Biochemist: The target is a tetratricopeptide repeat protein from Microbulbifer, and the starting design is an 88-residue minibinder.
Target sequence: MNLRYLCANHRQWLIDNTDRAEQAWLDWMERGRMLCEEGNHSEAIPYLGCAFDVAGMLLTREWPSYAVSATRFSDSAAQLMAAYRNQGDEKHHHYLLVGASSVLARQLGDRDKQQLAADCISALYSDGDGKPELLLAGEKPVSHGGASLQLH
Starting binder sequence: MAKKKDKKKKEKDKKDKEILEKLLKFIDKFVELLDKLEEKSSPSPKKEFYKILDKVLKFIDKSGNGDLAKVLAKIFKQMKKVVELFFK

Predicted structure:
């Protein structure tokens, strides 16, 4: 299963200019969203896929920040996953979920990024919207009679 | 001058970090395996791979109920589901 949608020449062209990459991401996400709203998920997938690839590149650079790039990456993953699910392509849907969450999990060891990374991963597992949920705002710890080991 | 209490906490934090790094490496190898298996005409799923995932999930459950453990459990549960759906 191939999770890369941009060819090598396109990737190089975008790597050379982060403003160009950001504009491409915005354009591809808008086009993909419009096609999904029209029910044209098969046509949306190339656009959402390219957006997913660009978002991954921008996340590696943390451009313009970790928070923006992680959120955009998660949004692209969720939209692409939803498009595959609507086509009945469960294989790509589950593959993307593991792949995208593994990329975001890289930052779980960094205290400054841990909460947002966890929120983005949880949003992918909740409904595939691509928007992080505020899991901490509405949750209370649930204690059951077992011993609890926590990181300090 | 490290105090005994500070030294024990520092060693626990280092051990927890090493465990996290190993789990993240395992996730990466799993994704690489999925990519390679798509290229084969006959996947070769292993009950041993499934048993390893189950042991990792039990370990994460026992280690704690923190937000990090919950997120990791979701990822490993999904890996288990992928094995069940595509490697049988």
């Amino acid at each position: 299963m191939n999770l890369r949608y941009l060819c090598a020449n396109h990737r190089q062209w975008l790597i050379d200019n982060t403003d160009r990459a950001e504009q491409a991401w915005l354009d591809w996400m808008e086009r993909g969203r419009m096609l999904c709203e029209e029910g044209n998920h098969s046509e949306a997938i190339p656009y959402l896929g390219c957006a997913f690839d660009v978002a991954g590149m921008l996340l590696t650079r943390e451009w313009p920040s970790y928070a923006v790039s992680a959120t955009r990456f998660s949004d692209s993953a969720a939209q692409l996953m939803a498009a595959y699910r609507n086509q009945g392509d469960e294989k790509h849907h589950h593959y993307l979920l593991v792949g995208a969450s593994s990329v975001l999990a890289r930052q779980l060891g960094d205290r400054d990024k841990q909460q947002l990374a966890a929120d983005c991963i949880s949003a992918l597992y909740s409904d595939g919207d691509g928007k992080p949920e505020l899991l901490l705002a509405g949750e209370k710890p649930v204690s059951h009679g077992g011993a609890s080991l926590q990181l300090h | 001058m490290a105090k005994k209490k500070d030294k024990k906490k520092k060693e626990k934090d280092k051990k927890d970090k090493e465990i996290l790094e190993k789990l993240l490496k395992f996730i990466d190898k799993f994704v690489e395996l999925l990519d390679k298996l798509e290229e084969k005409s006959s996947p070769s799923p292993k009950k041993e791979f499934y048993k390893i995932l189950d042991k990792v999930l039990k370990f994460i459950d026992k280690s704690g109920n923190g937000d990090l453990a919950k997120v990791l459990a979701k990822i490993f549960k999904q890996m288990k589901k992928v094995v069940e759906l595509f490697f049988k």
Every structure and every binding effect discussed here is computed by a model, and none of it has been measured at the bench. The first step is K74F/I75V, at neighboring positions on the binder's helix 3. K74F swaps a charged side chain for an aromatic one, and I75V trims a hydrophobic one. How does the pair fare?

Structural biologist: It scores below the parent sequence, so neither substitution is kept. The model cannot place either binder on the target with confidence, so there are no contacts to explain the drop. Nor can the two changes be told apart.

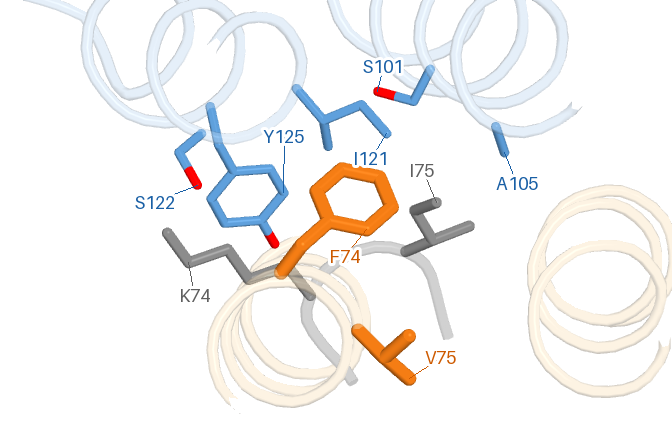
Close-up of K74F/I75V, with the old side chains in gray, the new ones in orange and the target's S101, A105, I121, S122 and Y125 in blue. The close-ups each come from a single predicted structure, whose polar contacts are dashed; some don't hold up in repeat predictions, and the text doesn't count them.

Biochemist: Next is F30Y/I75L. F30Y adds a hydroxyl group on helix 1, and I75L changes the shape of the helix 3 side chain but not its size. What is the result?

Structural biologist: Predicted binding is weaker, and the parent sequence stays as it is. Again there is no reliable placement before or after, so the contacts are silent. The loss belongs to the pair, not to either residue alone.

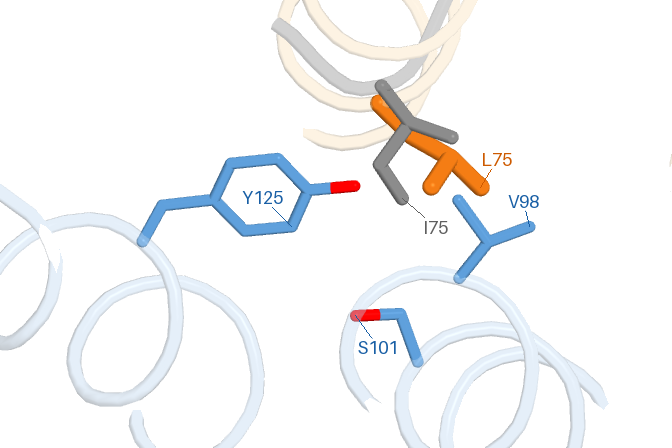
Close-up of I75L, with the old binder laid onto the new pose, beside the target's V98, S101 and Y125.

Biochemist: The next step stays on helix 1 with L20Y/V31L. One substitution brings in a larger, partly polar ring, and the other a slightly longer hydrophobic chain. Does the score move?

Structural biologist: Hardly at all: the pair is level with the parent sequence and is not carried forward. In the new model, the binder's Y20 rests against the target's L108 and G109, and its L31 against Y95 and V98. The parent has no trustworthy pose to compare, so whether these contacts are new is unknown.

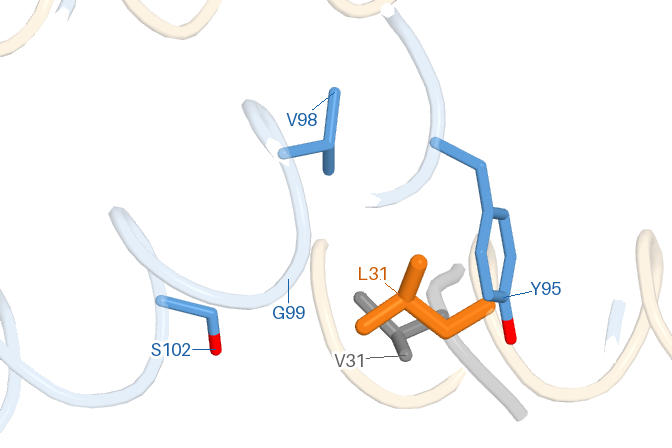
Close-up of V31L, with the target's Y95, V98, G99 and S102.

Biochemist: Then comes I27E/I75M. I27E places a negative charge on helix 1, while I75M puts a longer, more flexible side chain on helix 3. What happens?

Structural biologist: The double substitution is inferior by the score, so it is dropped. Neither model is placed confidently. A charge replacing a hydrophobic side chain at 27 could be costly, but that is only an inference, and I75M may share the blame.

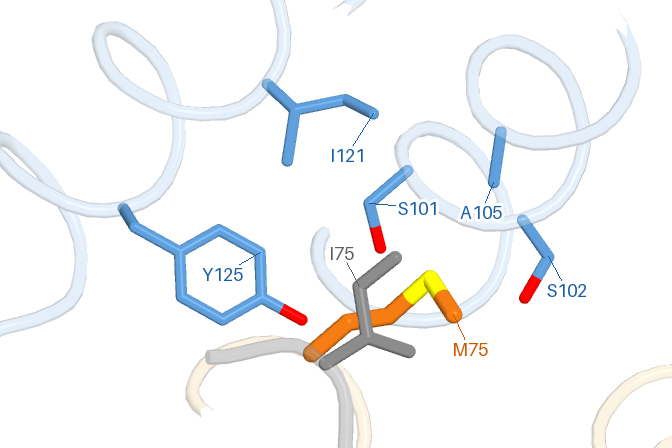
Close-up of I75M, with the target's S101, S102, A105, I121 and Y125.

Biochemist: L20I/G64A comes next. The first substitution reshapes a hydrophobic side chain on helix 1, and the second adds a methyl group in the loop before helix 3. How does it compare?

Structural biologist: It makes no real difference to predicted binding, and the parent sequence is retained. With no dependable pose on either side, the contacts say nothing about why. Two small effects could also be canceling each other.

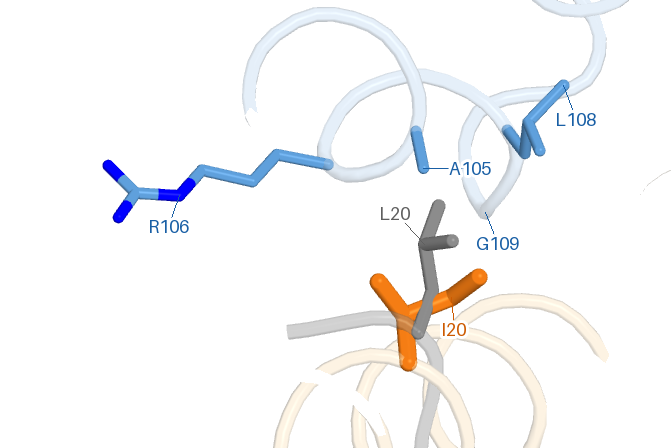
Close-up of L20I, with the old binder laid onto the new pose, beside the target's A105, R106, L108 and G109.

Biochemist: Now a single substitution, F86Y, near the end of helix 3. It keeps the aromatic ring and adds a hydroxyl. What does the model say?

Structural biologist: F86Y is predicted to boost binding, and it joins the parent sequence. Y86 now lies against the target's K91, whereas F86 had no confident placement. The added polarity may suit a spot beside a charged lysine better than a plain phenyl ring does.

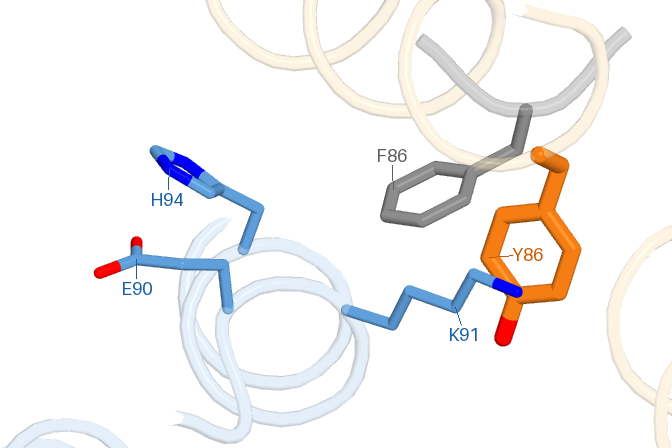
Close-up of F86Y, with the target's E90, K91 and H94.

Biochemist: On that new parent, the next step is L34V/I75V. Both substitutions shorten a hydrophobic side chain, one on helix 1 and one on helix 3. What is the effect?

Structural biologist: Predicted binding is much weaker, and both are rejected. In the parent, the binder's L34 packs against the target's Y95 and I75 against S101. The variant has no reliable pose, so the fate of those contacts is unclear. Smaller side chains probably fill the same space less well, though the shares of the two cannot be separated.

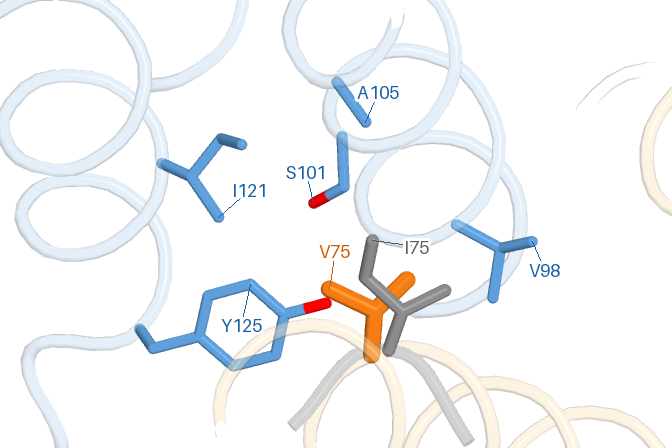
Close-up of I75V, with the variant laid onto the earlier design's pose, beside the target's V98, S101, A105, I121 and Y125.

Biochemist: A73T/Y86F follows, all on helix 3. A73T adds a small polar group, and Y86F takes the hydroxyl at 86 away again. Where does it land?

Structural biologist: It scores below the parent sequence, which keeps A73 and Y86. In the parent, Y86 touches the target's K91, while A73 makes no steady contact; the variant is not placed with confidence. The drop agrees with the gain from F86Y on its own, but A73T may contribute too.

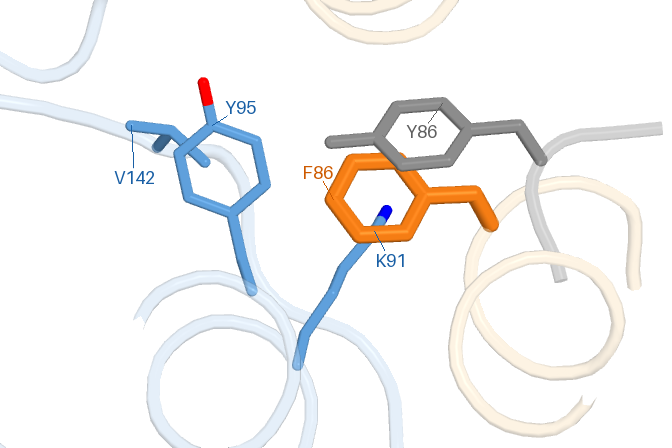
Close-up of Y86F, with the target's K91, Y95 and V142.

Biochemist: Next door on helix 3 is L85Q, a single substitution that trades a hydrophobic side chain for a polar one of similar size. How does it do?

Structural biologist: L85Q is predicted to diminish binding by a large margin, so L85 stays. That leucine packs against the target's E90, K91 and H94, and no firm pose is found once it is glutamine. The likely reason is that the polar side chain gives up hydrophobic packing at this spot.

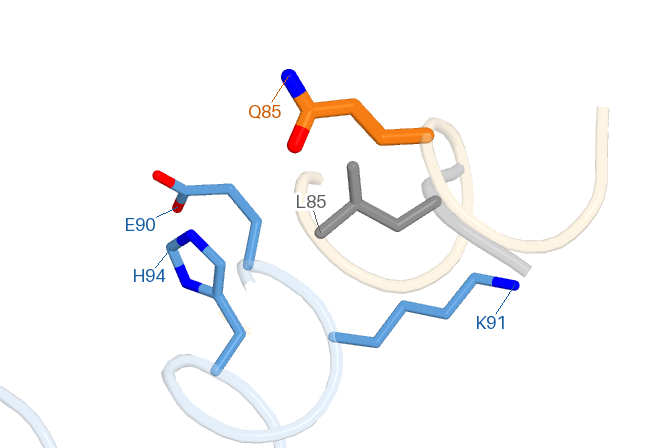
Close-up of L85Q, with the variant laid onto the earlier design's pose, beside the target's E90, K91 and H94.

Biochemist: D28T/Q78F is next. D28T removes a negative charge from helix 1, and Q78F replaces a polar side chain on helix 3 with an aromatic ring. What is the outcome?

Structural biologist: The pair is far inferior by the score, and neither change is kept. In the parent, the binder's D28 forms a salt bridge with the target's R106. Q78 hydrogen-bonds to H94 and packs on L97 and Y125. Threonine has no charge to offer R106, and phenylalanine's side chain cannot make a conventional hydrogen bond to H94. Both losses may matter, but the variant's own contacts are not known.

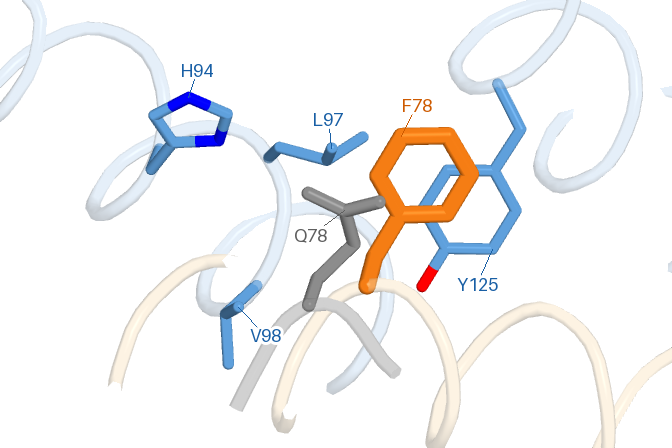
Close-up of Q78F, with the target's H94, L97, V98 and Y125.

Biochemist: Then M79I, alone, in the middle of helix 3. It exchanges a long, flexible hydrophobic side chain for a shorter, branched one. Does the model accept it?

Structural biologist: No, predicted binding is weaker, and M79 remains. The methionine packs on the target's V98, while the isoleucine version lacks a confident pose. Since both side chains are hydrophobic, length or shape is the probable difference.

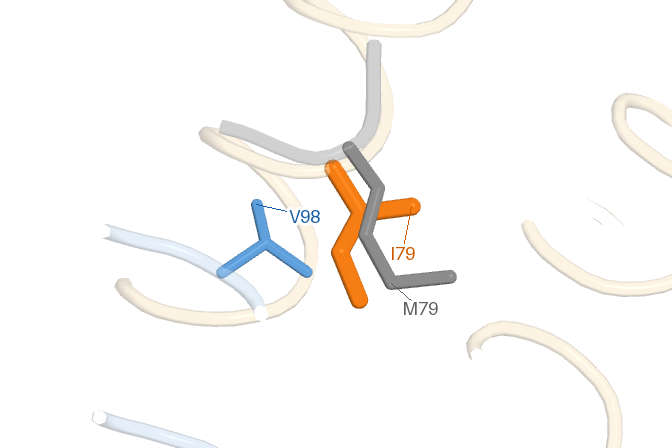
Close-up of M79I, with the target's V98.

Biochemist: K9R/L72F comes next. K9R keeps the positive charge near the start of helix 1, and L72F enlarges a hydrophobic side chain on helix 3. What changes?

Structural biologist: The score rises far above that of the parent sequence, and both substitutions are carried forward. F72 now packs on the target's A105, where L72 had no steady contact. At the other site, R9 still sits near the like charge of the target's R111 and no longer packs on it, and the binder's D13 loses its packing there as well. The visible gain is therefore at 72, which may reflect the larger ring reaching A105, but the step does not isolate it.

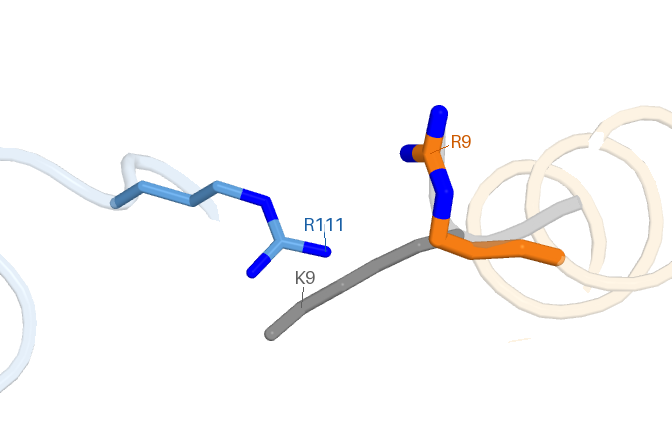
Close-up of K9R, with the target's R111.

Biochemist: Back to position 74 with K74M, alone this time. A charged side chain gives way to an uncharged, hydrophobic one. What follows?

Structural biologist: K74M is superior by the score and enters the parent sequence. K74 already lies along the target's Y125; M74 keeps that contact and adds P132. Nearby, the binder's D67 gains L136, and V71 exchanges I121 for L134. A hydrophobic side chain probably suits this neighborhood better than a charged one. The earlier K74F does not contradict this, because it was tried only together with I75V.

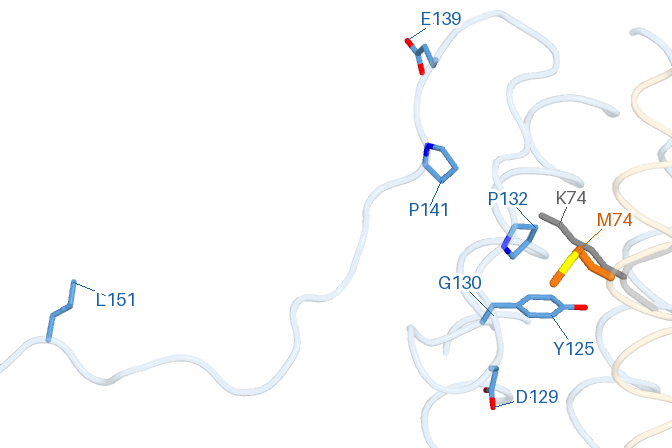
Close-up of K74M, with the target's Y125, D129, G130, P132, E139, P141 and L151.

Biochemist: V71L is the next step, one turn earlier on helix 3. It makes a hydrophobic side chain slightly longer. How does that go?

Structural biologist: Badly: predicted binding is far weaker, and V71 is retained. Valine packs on the target's L108 and L134; leucine keeps L108 but loses L134. The neighboring F72 picks up a contact with L108, which evidently does not compensate. The extra bulk may simply fit poorly here.

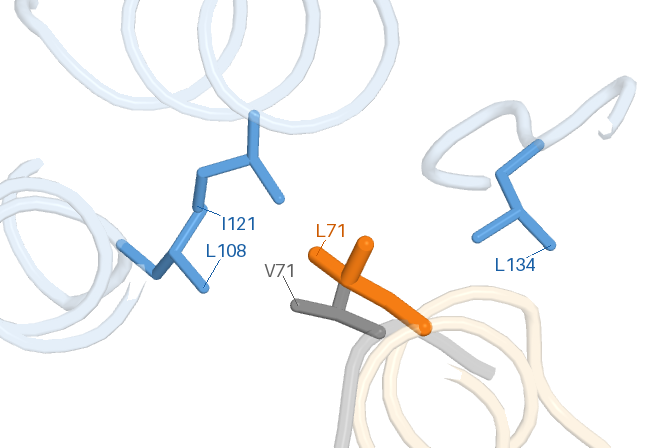
Close-up of V71L, with the target's L108, I121 and L134.

Biochemist: Next, D16I/V82L. D16I turns a charged helix 1 position hydrophobic, and V82L lengthens a hydrophobic side chain on helix 3. Where does the score go?

Structural biologist: It moves above the parent sequence, so both substitutions are carried forward. V82 touches only the target's H94, whereas L82 reaches K91, H94, Y95 and V98. Residue 16 has no steady target contact before or after. Elsewhere, the binder's K17 gains G109 and V71 regains I121. Against that, L24 loses A105, V31 loses M1, and the D35 side chain loses a hydrogen bond to the backbone of N2. The longer leucine's wider packing is a plausible reason, but D16I could also contribute.

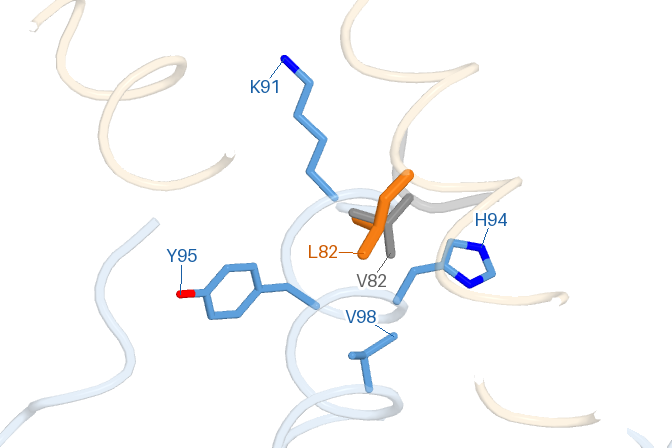
Close-up of V82L, with the target's K91, H94, Y95 and V98.

Biochemist: L24F/F72Q comes next. It puts an aromatic ring on helix 1 and replaces the one at 72 on helix 3 with a polar side chain. What is the verdict?

Structural biologist: The pair scores far below the parent sequence, and L24 and F72 both stay. F24 keeps L24's contacts with the target's S102 and R106 and adds A105. Q72, however, loses the contact F72 made with A105. The binder's D67 gains packing on L135 and a side-chain hydrogen bond to its backbone, and V71 gains L134. Losing the aromatic ring at 72 may outweigh these gains, though L24F is not cleared of blame.

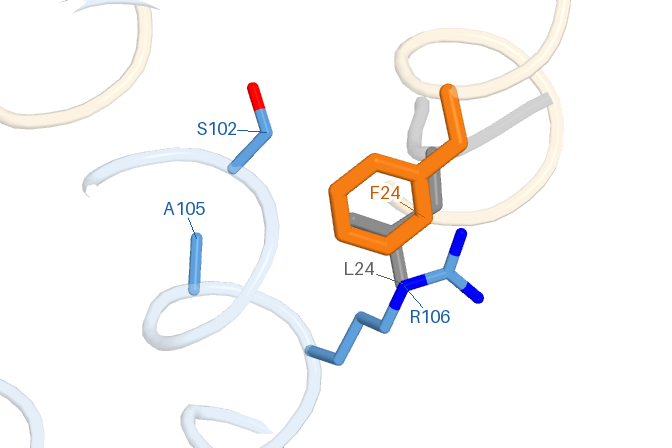
Close-up of L24F, with the target's S102, A105 and R106.

Biochemist: I52N moves to helix 2, replacing a hydrophobic side chain with a polar one. Does it matter?

Structural biologist: It matters a great deal: I52N is predicted to diminish binding sharply, and it is discarded. Residue 52 makes no steady target contact in either model. Elsewhere, the binder's L68 gains L108 and V71 loses I121, which hardly accounts for so large a drop. One possibility is that the polar side chain disturbs the binder's own packing, but the contacts do not show this.

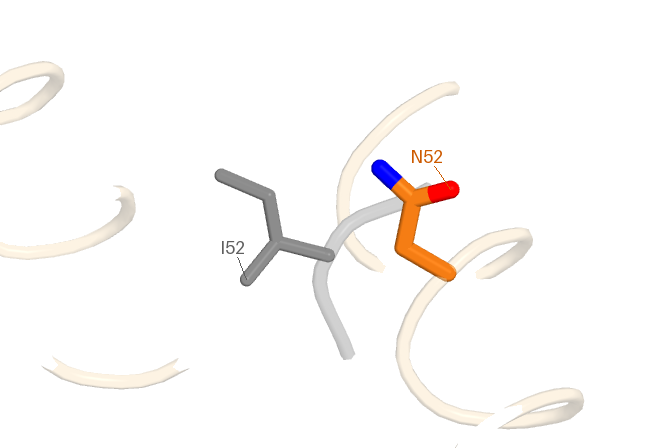
Close-up of I52N, with no target residue near enough to be drawn.

Biochemist: And V31D, on helix 1, which puts a negative charge where a hydrophobic side chain was?

Structural biologist: The substitution is far inferior by the score, and V31 is kept. V31 packs on the target's Y95; D31 gives that up and forms a salt bridge with R106 instead. The binder's K17 also loses G109, L24 loses S102, and D35 loses its hydrogen bond to Y95. The new charge pair apparently does not repay the lost hydrophobic packing and the other contacts.

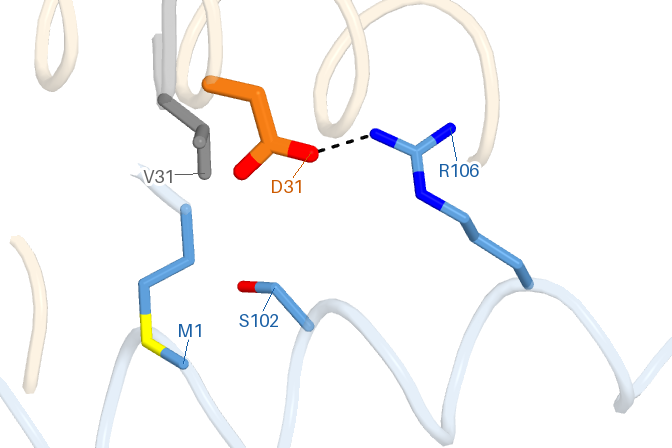
Close-up of V31D, with the old binder laid onto the new pose, beside the target's M1, S102 and R106.

Biochemist: Which sequence stands as the overall best?

Structural biologist: The one carrying K9R, D16I, L72F, K74M, V82L and F86Y. It scores far above the starting design, and its modelled pose is confident, although real binding remains untested.
Final binder sequence: MAKKKDKKRKEKDKKIKEILEKLLKFIDKFVELLDKLEEKSSPSPKKEFYKILDKVLKFIDKSGNGDLAKVFAMIFKQMKKLVELYFK

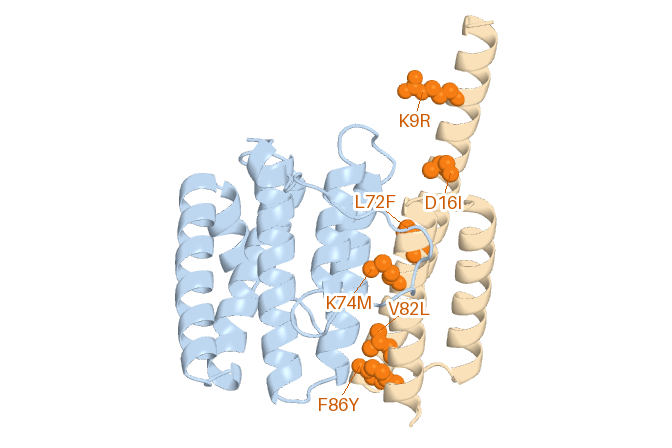
The whole final complex, with the target in pale blue, the binder in pale orange and the side chains that differ from the start as orange spheres.

Biochemist: So what does this target want from a binder?

Structural biologist: The predictions favor two helices, 1 and 3, that present mostly hydrophobic side chains with a few well-placed polar ones. On helix 3, the clearest evidence comes from single substitutions. They favor valine at 71, near the target's L108 and I121; methionine at 74, by Y125 and L135; methionine at 79, on V98; leucine at 85, by E90 and K91; and tyrosine at 86, by M1 and K91.

Support is less direct for phenylalanine at 72, against A105, and leucine at 82, against K91, H94, Y95 and V98, because both were tested only alongside other changes. The same caution applies to I75, by V98 and S101: every pair that alters it scores lower. Q78, which hydrogen-bonds to H94, also looks worth keeping.

On helix 1, position 31 favors a hydrophobic side chain against Y95. Valine serves well, leucine is about neutral in a pair, and aspartate is strongly disfavored. L34 shares Y95, and L24 packs on S102 and R106. Position 20, by L108, seems more tolerant, though again only in pairs. Acidic residues have their own places: D13 forms a salt bridge with R111, and D35 hydrogen-bonds to Y95 and to the backbone of M1.

What the predictions advise against is putting polar or charged side chains into the hydrophobic contacts, as at 85 and 31, or assuming that a similar hydrophobic residue will do, as at 71 and 79. They also warn against neglecting residues away from the interface: I52 touches nothing on the target, yet replacing it with asparagine is costly.